Client: My target is RimM, a bacterial ribosome maturation factor from the Terrabacteria group.

Its sequence: MNKDYLKIGYIVETHALKGALKIKPTTSFAEERFEVGNKVLVKNNTTSKTETLTIQSVREQKGLLIVTFAEIDNINIAENYLKGFLFIAKKDITLEEGYFFFDDLLGMKVVLEDETLVGEVIEILEYAAYHTLRVKREDGSNILIPYIEEFIVSTDLASKTIVFRPIEGML

My starting minibinder, 64 residues long: MSERELRKSLDDLRREFVAMNASGRSVLTLAQFEEMERLIRHAFERGRAGFLRLAPSRDDRALR

The two are predicted to dock like this:
Amino acid sequence: MNKDYLKIGYIVETHALKGALKIKPTTSFAEERFEVGNKVLVKNNTTSKTETLTIQSVREQKGLLIVTFAEIDNINIAENYLKGFLFIAKKDITLEEGYFFFDDLLGMKVVLEDETLVGEVIEILEYAAYHTLRVKREDGSNILIPYIEEFIVSTDLASKTIVFRPIEGML
Amino acid sequence: MSERELRKSLDDLRREFVAMNASGRSVLTLAQFEEMERLIRHAFERGRAGFLRLAPSRDDRALR
Repeated sequence: MNKDYLKIGYIVETHALKGALKIKPTTSFAEERFEVGNKVLVKNNTTSKTETLTIQSVREQKGLLIVTFAEIDNINIAENYLKGFLFIAKKDITLEEGYFFFDDLLGMKVVLEDETLVGEVIEILEYAAYHTLRVKREDGSNILIPYIEEFIVSTDLASKTIVFRPIEGML
Repeated sequence: MSERELRKSLDDLRREFVAMNASGRSVLTLAQFEEMERLIRHAFERGRAGFLRLAPSRDDRALR
């Protein structure tokens, strides 16, 4: 798994002699990901190299996107990318301060403020008002921790650690 | 965040707690769970819960 990249689409076929590509989006954020000027990564199947392509134009057709790229100006070049997946770097996505990609929380260690181990995040439950972490303890039991500031002291992606403030007497 | 969303979220959390308790996997007593619900409601009243740390959804199945 490459944690620095998100898959955003799949290249189904070529479209037109100038090298447009018909792409099936694989993201719920297709409008943001497929904006003109965005840079995407794709494997060139002829050279086996991953290349950066720049979106030049986008239009929707029946659930697919017809996309042109600045680096591709004819169908012969476009054919090199058929059946490839498109990716973007997470660093190129702007998140509001304090937000995280929720799958980056999976597998993180949960500790108390004194660093006592609580467990590991194994699932994120998406509720309408907030997310809840399912944390698996060493004995196989689970604890549900609402991801709100009453319970979450800090989240540190670099150390893969979440500091949890429990209810008095809970642990 | 609206009060309707909060109520639905608390109902969903309670349903999960009940399921975990029935299977013997819960570490919380009912009293502790009810205190958790109170703290969530308190956070809602202060405007905190609707602010938090929402990550964008990911549909990218190949990167998991």

What is the site like?

Consultant: It is mostly strands and loops. Binder helix 1 lies against target loop Y127 to Y130 and the strands carrying R134, N142 and L144. Helix 2 covers a hydrophobic target patch around P146, F151 and I167, while the binder's tail reaches toward target F100. The structures and all effects on binding are a prediction model's presumably sensible estimates, not measurements.

Client: The first mutant is L28I/S57L. Binder L28 rests against target M170, and binder S57 only grazes target F102.

Consultant: It ranks higher and becomes the best design so far. I28 still meets target M170, L57 just brushes target F29, and binder Q32 gains target I167. The branched isoleucine may seat its loop better, but neither swap can be credited separately.

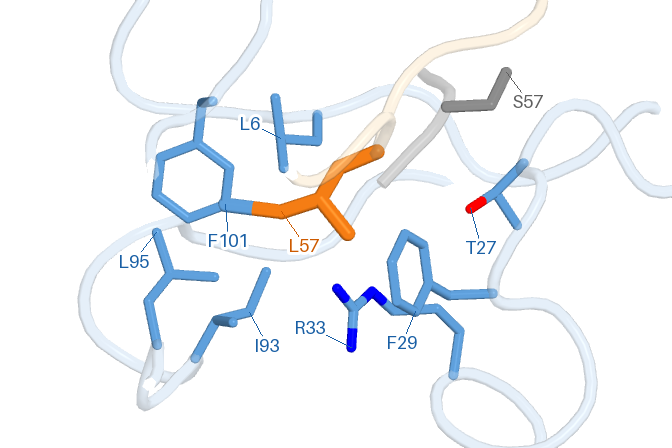
S57L near target F29 and F101, with the old side chain gray, the new one orange and target residues blue. In every panel, a dashed line is a polar contact in that particular model; a bond that most other predictions lack is treated as absent in the text.

Client: What about D60E? That tail aspartate currently has no consistent partner.

Consultant: The ranking hardly moves, so D60 stays. The longer glutamate touches target L6, hydrogen bonds to target T27 and forms a salt bridge with target R33. Such contacts may be worth little on a mobile tail.

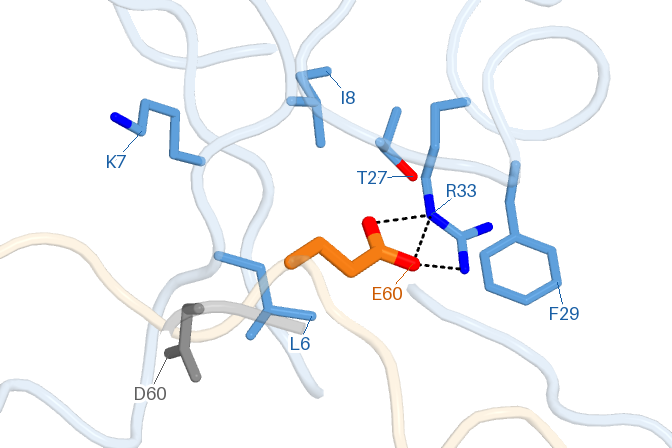
D60E beside target L6, T27 and R33.

Client: And M1L/L54A/A55I? M1 touches target A129, and L54 meets target F102, L105, H131 and Y147. A55 contacts target Y99 and shares a backbone hydrogen bond with target F100.

Consultant: This mutant performs about equally in silico and is not kept. L1 retains its partner, A54 keeps only Y147, and I55 moves to H131. Binder P56 picks up target L105 and H131, perhaps compensating for the missing leucine.

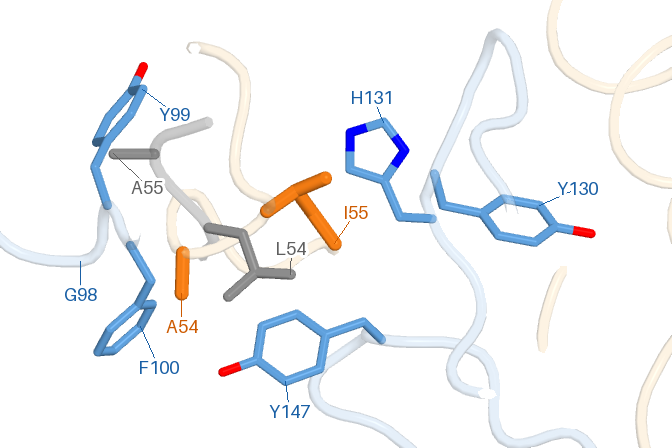
L54A and A55I near target Y99, H131 and Y147.

Client: How does E5M/A55R/L57M fare? E5 lies against target A128, A55 engages target Y99 and F100, and L57 skims target F29.

Consultant: It ranks level with the best design so far, which stands. M5 spans target A128 and A129, and M57 reaches target F102, while R55 keeps Y99 but loses the backbone bond. Gains and losses may cancel.

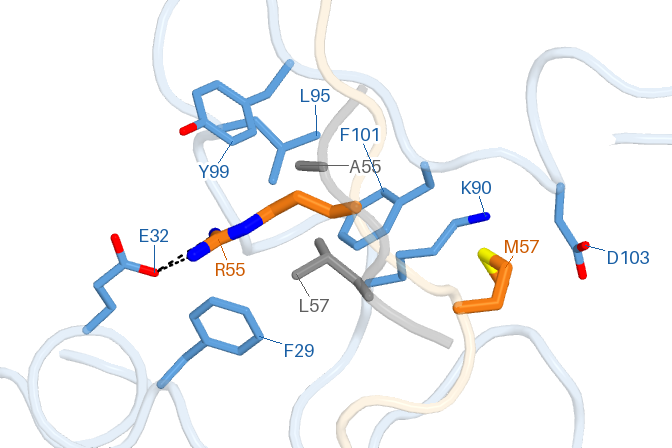
L57M and A55R near target F29, Y99 and F101.

Client: Take M20L. The methionine, in helix 1, sits against target N142 and L144.

Consultant: That swap is expected to enhance affinity and is carried forward. Leucine keeps the same partners, and binder V27 now touches N142 too. Being less flexible than methionine, leucine probably covers this strand surface with less loss of freedom.

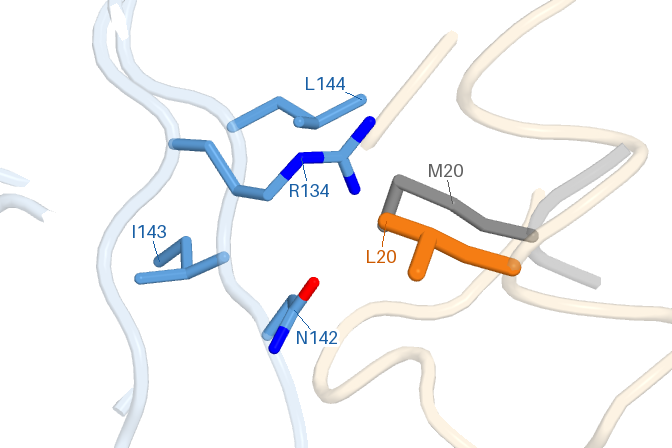
M20L against target N142 and L144.

Client: What does S26D do? This serine, in the loop after helix 1, makes only glancing contact with target N142.

Consultant: It ranks lower, so serine remains. The aspartate finds no lasting partner, and distant contacts shift, with binder R53 losing its salt bridge to target E149. Serine may suit the loop's shape, but the contacts give no clear explanation.

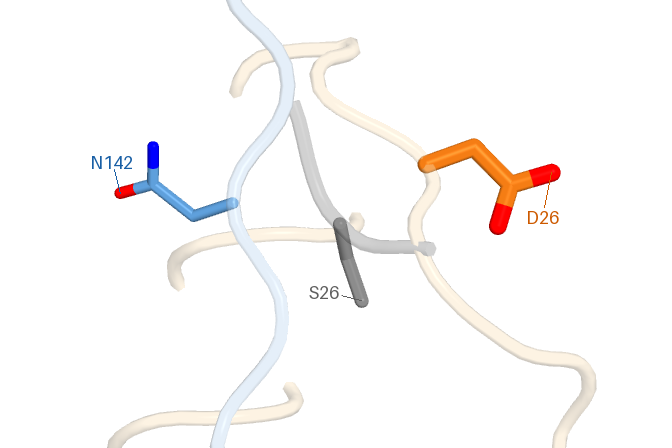
S26D beside target N142.

Client: Then S26L/I28V/L63V? S26 grazes target N142, I28 contacts target M170, and L63 in the tail has no regular partner.

Consultant: This one ranks far lower and is dropped. L26 still only brushes N142, V28 touches target I143 and M170, and V63 stays free. Binder V27 loses target R137. A disturbed loop would fit both replacements of S26, although the blame here cannot be divided.

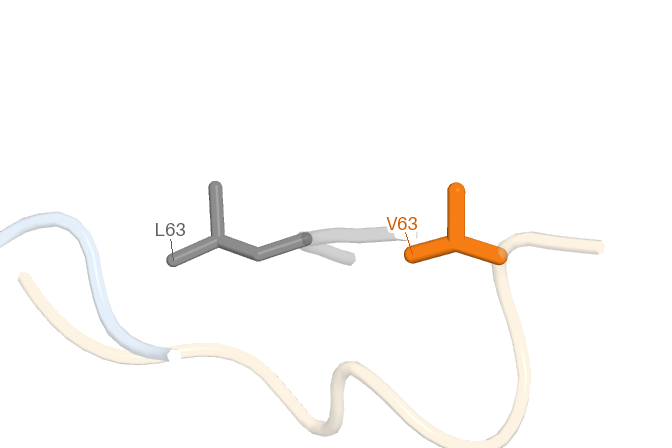
L63V, with no target residue close enough to draw.

Client: Consider S9A/R25A. S9 nestles against target A129 and Y130 and hydrogen bonds to the backbone of A128 and A129. R25 bonds to target N142 through backbone and side chain, but sits near the likewise positive target R134.

Consultant: The pair underperforms in silico and is set aside. The alanines keep their backbone bonds, to target Y130 and N142 respectively, but the side-chain hydrogen bonds disappear. Either swap could be responsible.

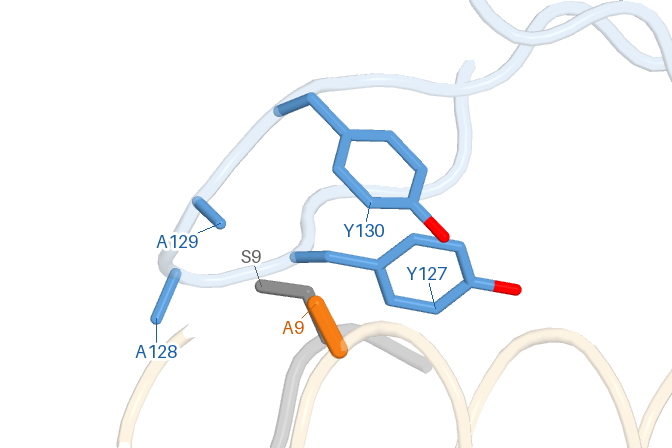
S9A against the target loop from Y127 to Y130.

Client: What about R61Y? That tail arginine lightly brushes target Y5, L6 and K7.

Consultant: Predicted affinity is essentially unchanged, and the best design so far stays. Tyrosine leans on target K7 while neighboring binder D60 loses target L6 and T27, which looks like an even trade.

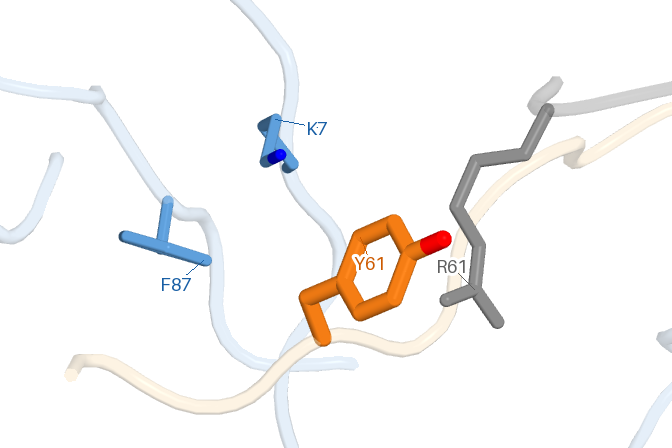
R61Y near target K7 and F87.

Client: And R25E? It reverses the charge of the arginine that bonds to target N142 and lies near target R134.

Consultant: It is expected to reduce affinity, so R25 stays. Glutamate keeps only the backbone bond and forms no salt bridge with R134. Alanine also lost the side-chain bond to N142, suggesting that arginine's contribution here outweighs the nearby like charge.

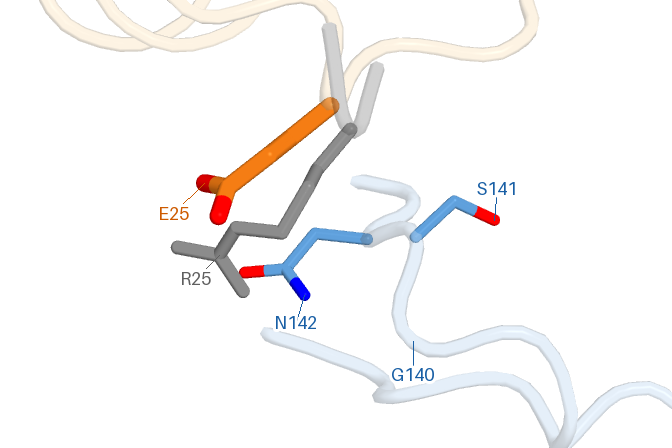
R25E beside target G140, S141 and N142.

Client: How about V27S/Q32K/M36V? V27 touches target R137, N142 and I143. In helix 2, Q32 bonds to the backbone of target G169, and M36 covers target P146, F151 and M170.

Consultant: The mutant ranks lower and is not adopted. S27 exchanges packing for hydrogen bonds to the N142 backbone, K32 bonds to the backbone of target E168 instead, and V36 keeps the same partners. Valine is shorter and less comfortable in a helix, a possible cost, but no swap is isolated.

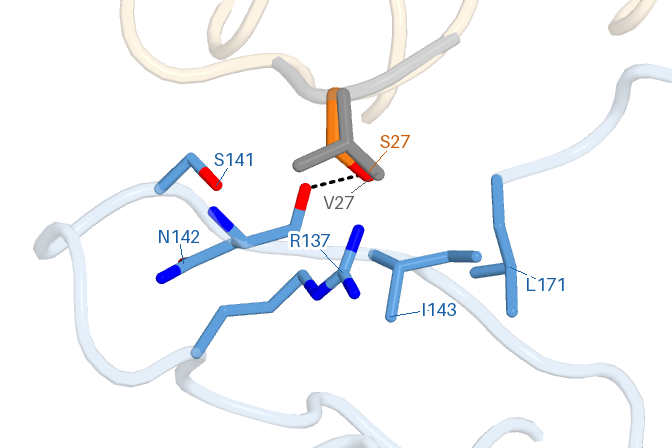
V27S near target R137, N142 and I143.

Client: What happens with E16D? The glutamate in helix 1 touches target L125 and forms a salt bridge with target R134.

Consultant: It ranks about the same, and E16 is retained. The shorter aspartate keeps L125 but exchanges the salt bridge for a hydrogen bond to target Y127. One polar contact apparently substitutes for the other.

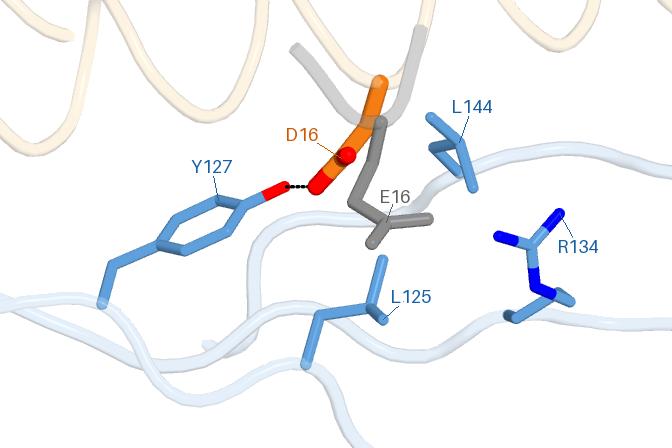
E16D among target L125, Y127 and R134.

Client: And L13M, a helical turn away? That leucine lies against target Y127 and L144.

Consultant: It outperforms the best design so far in silico and takes its place. Methionine keeps Y127 and leaves L144 for target Y130 and P146, while binder L6 gains target A129 and Y130. A long, unbranched side chain probably fits better between these rings.

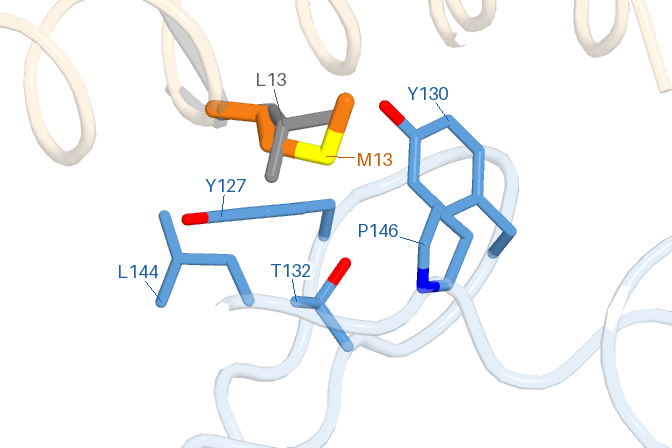
L13M among target Y127, Y130, L144 and P146.

Client: What of L20Y/R58Y? L20 contacts target N142 and L144, while R58 in the tail just skims target S28 and E126.

Consultant: Together they are expected to reduce affinity sharply, and neither is kept. Y20 hydrogen bonds to target R134 and retains N142 but loses L144. Y58 only grazes target F102 and D103. The ring may be too bulky for position 20, though the tail swap could contribute.

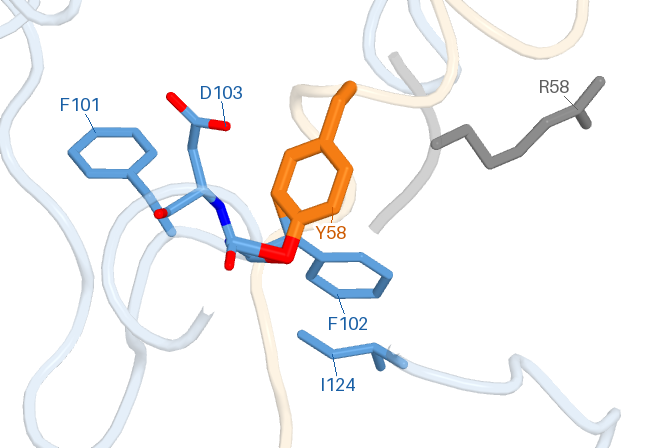
R58Y near target F101, F102 and D103.

Client: Next is E5A/M13I/L52F. E5 touches target A128, and M13 meets target Y127, Y130 and P146. L52, in helix 3, lies against target Y147, I148, E149 and I152.

Consultant: It underperforms in silico and is discarded. A5 keeps its contact, I13 trades Y130 for target L144, and F52 leaves its patch. Binder L6 and L10 also lose Y130. Neither leucine nor isoleucine at position 13 reaches that tyrosine, a plausible reason, although the other swaps may matter.

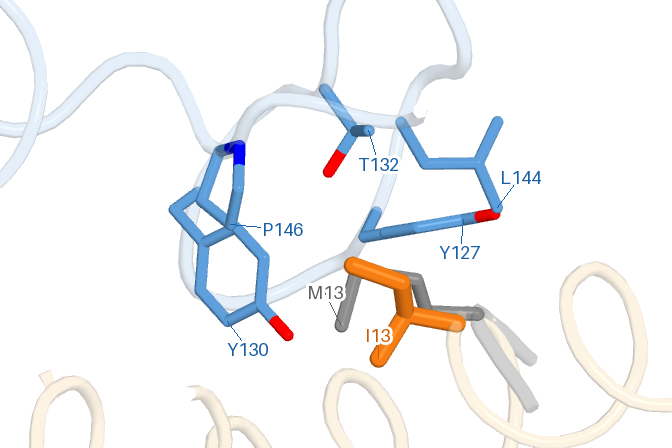
M13I among target Y127, Y130, L144 and P146.

Client: How does V27A/L52G/R61Y do? V27 touches target R137, N142 and I143, with a backbone bond to N142. L52 covers the patch around target I148, and R61 brushes target Y5.

Consultant: It ranks higher, and all three swaps are carried forward. A27 keeps just the backbone bond, G52 has no stable partner, and Y61 makes only faint contacts. However, binder I40 gains target F151 and binder F51 gains target A129, so smaller side chains may let the helices settle differently. R61Y alone was neutral earlier, which hints at the other swaps without separating them.

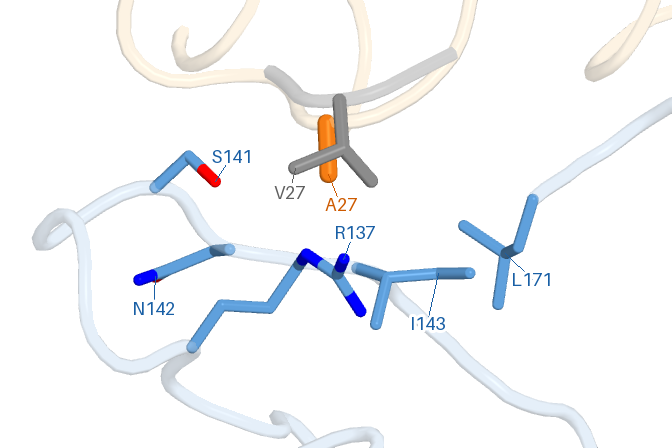
V27A near target R137, N142 and I143.

Client: And S9T? The serine now touches target Y127, A129 and Y130, and bonds to the backbone of target A128 and A129.

Consultant: No real change in rank results, so S9 stays. Threonine makes the same contacts, suggesting that its hydroxyl does the same job and the extra methyl adds little.

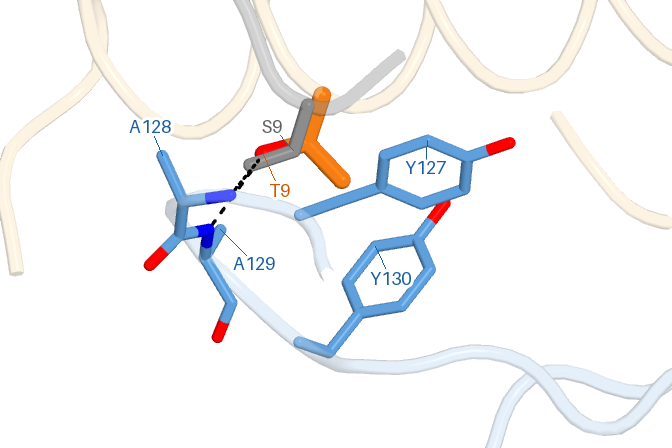
S9T beside target Y127, A128, A129 and Y130.

Client: Which design is best overall?

Consultant: The one carrying L13M/M20L/V27A/L28I/L52G/S57L/R61Y. It ranks far higher than the start, and its interface is predicted with confidence.

Its sequence: MSERELRKSLDDMRREFVALNASGRSAITLAQFEEMERLIRHAFERGRAGFGRLAPLRDDYALR

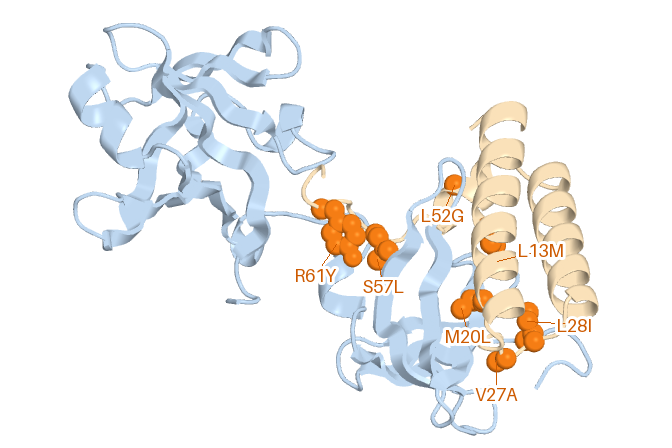
The whole final complex, with the target pale blue, the binder pale orange and side chains that differ from the start as orange spheres.

Client: So what does this target want from a binder?

Consultant: The predictions favor well-fitted hydrophobic side chains on helix 1. The clearest evidence is for methionine at binder position 13, among target Y127, Y130 and P146, and leucine at 20, against target N142 and L144. A small hydroxyl side chain at 9 suits the target backbone at A128 and A129, and either acidic residue serves at 16.

In the following binder loop, they favor R25, S26 and backbone bonds from positions 25 and 27 to target N142, with I28 against target I143 and M170. On helix 2, binder M36, L39 and I40 cover the hydrophobic patch around target F151 while Q32 bonds to the target backbone, though no single swap tests these.

They argue against acidic residues at binder positions 25 and 26 and, less certainly because the swaps came in groups, against an aromatic ring at 20, isoleucine at 13, leucine at 26 or valine at 36. Extra contacts from the binder's tail bring little predicted benefit.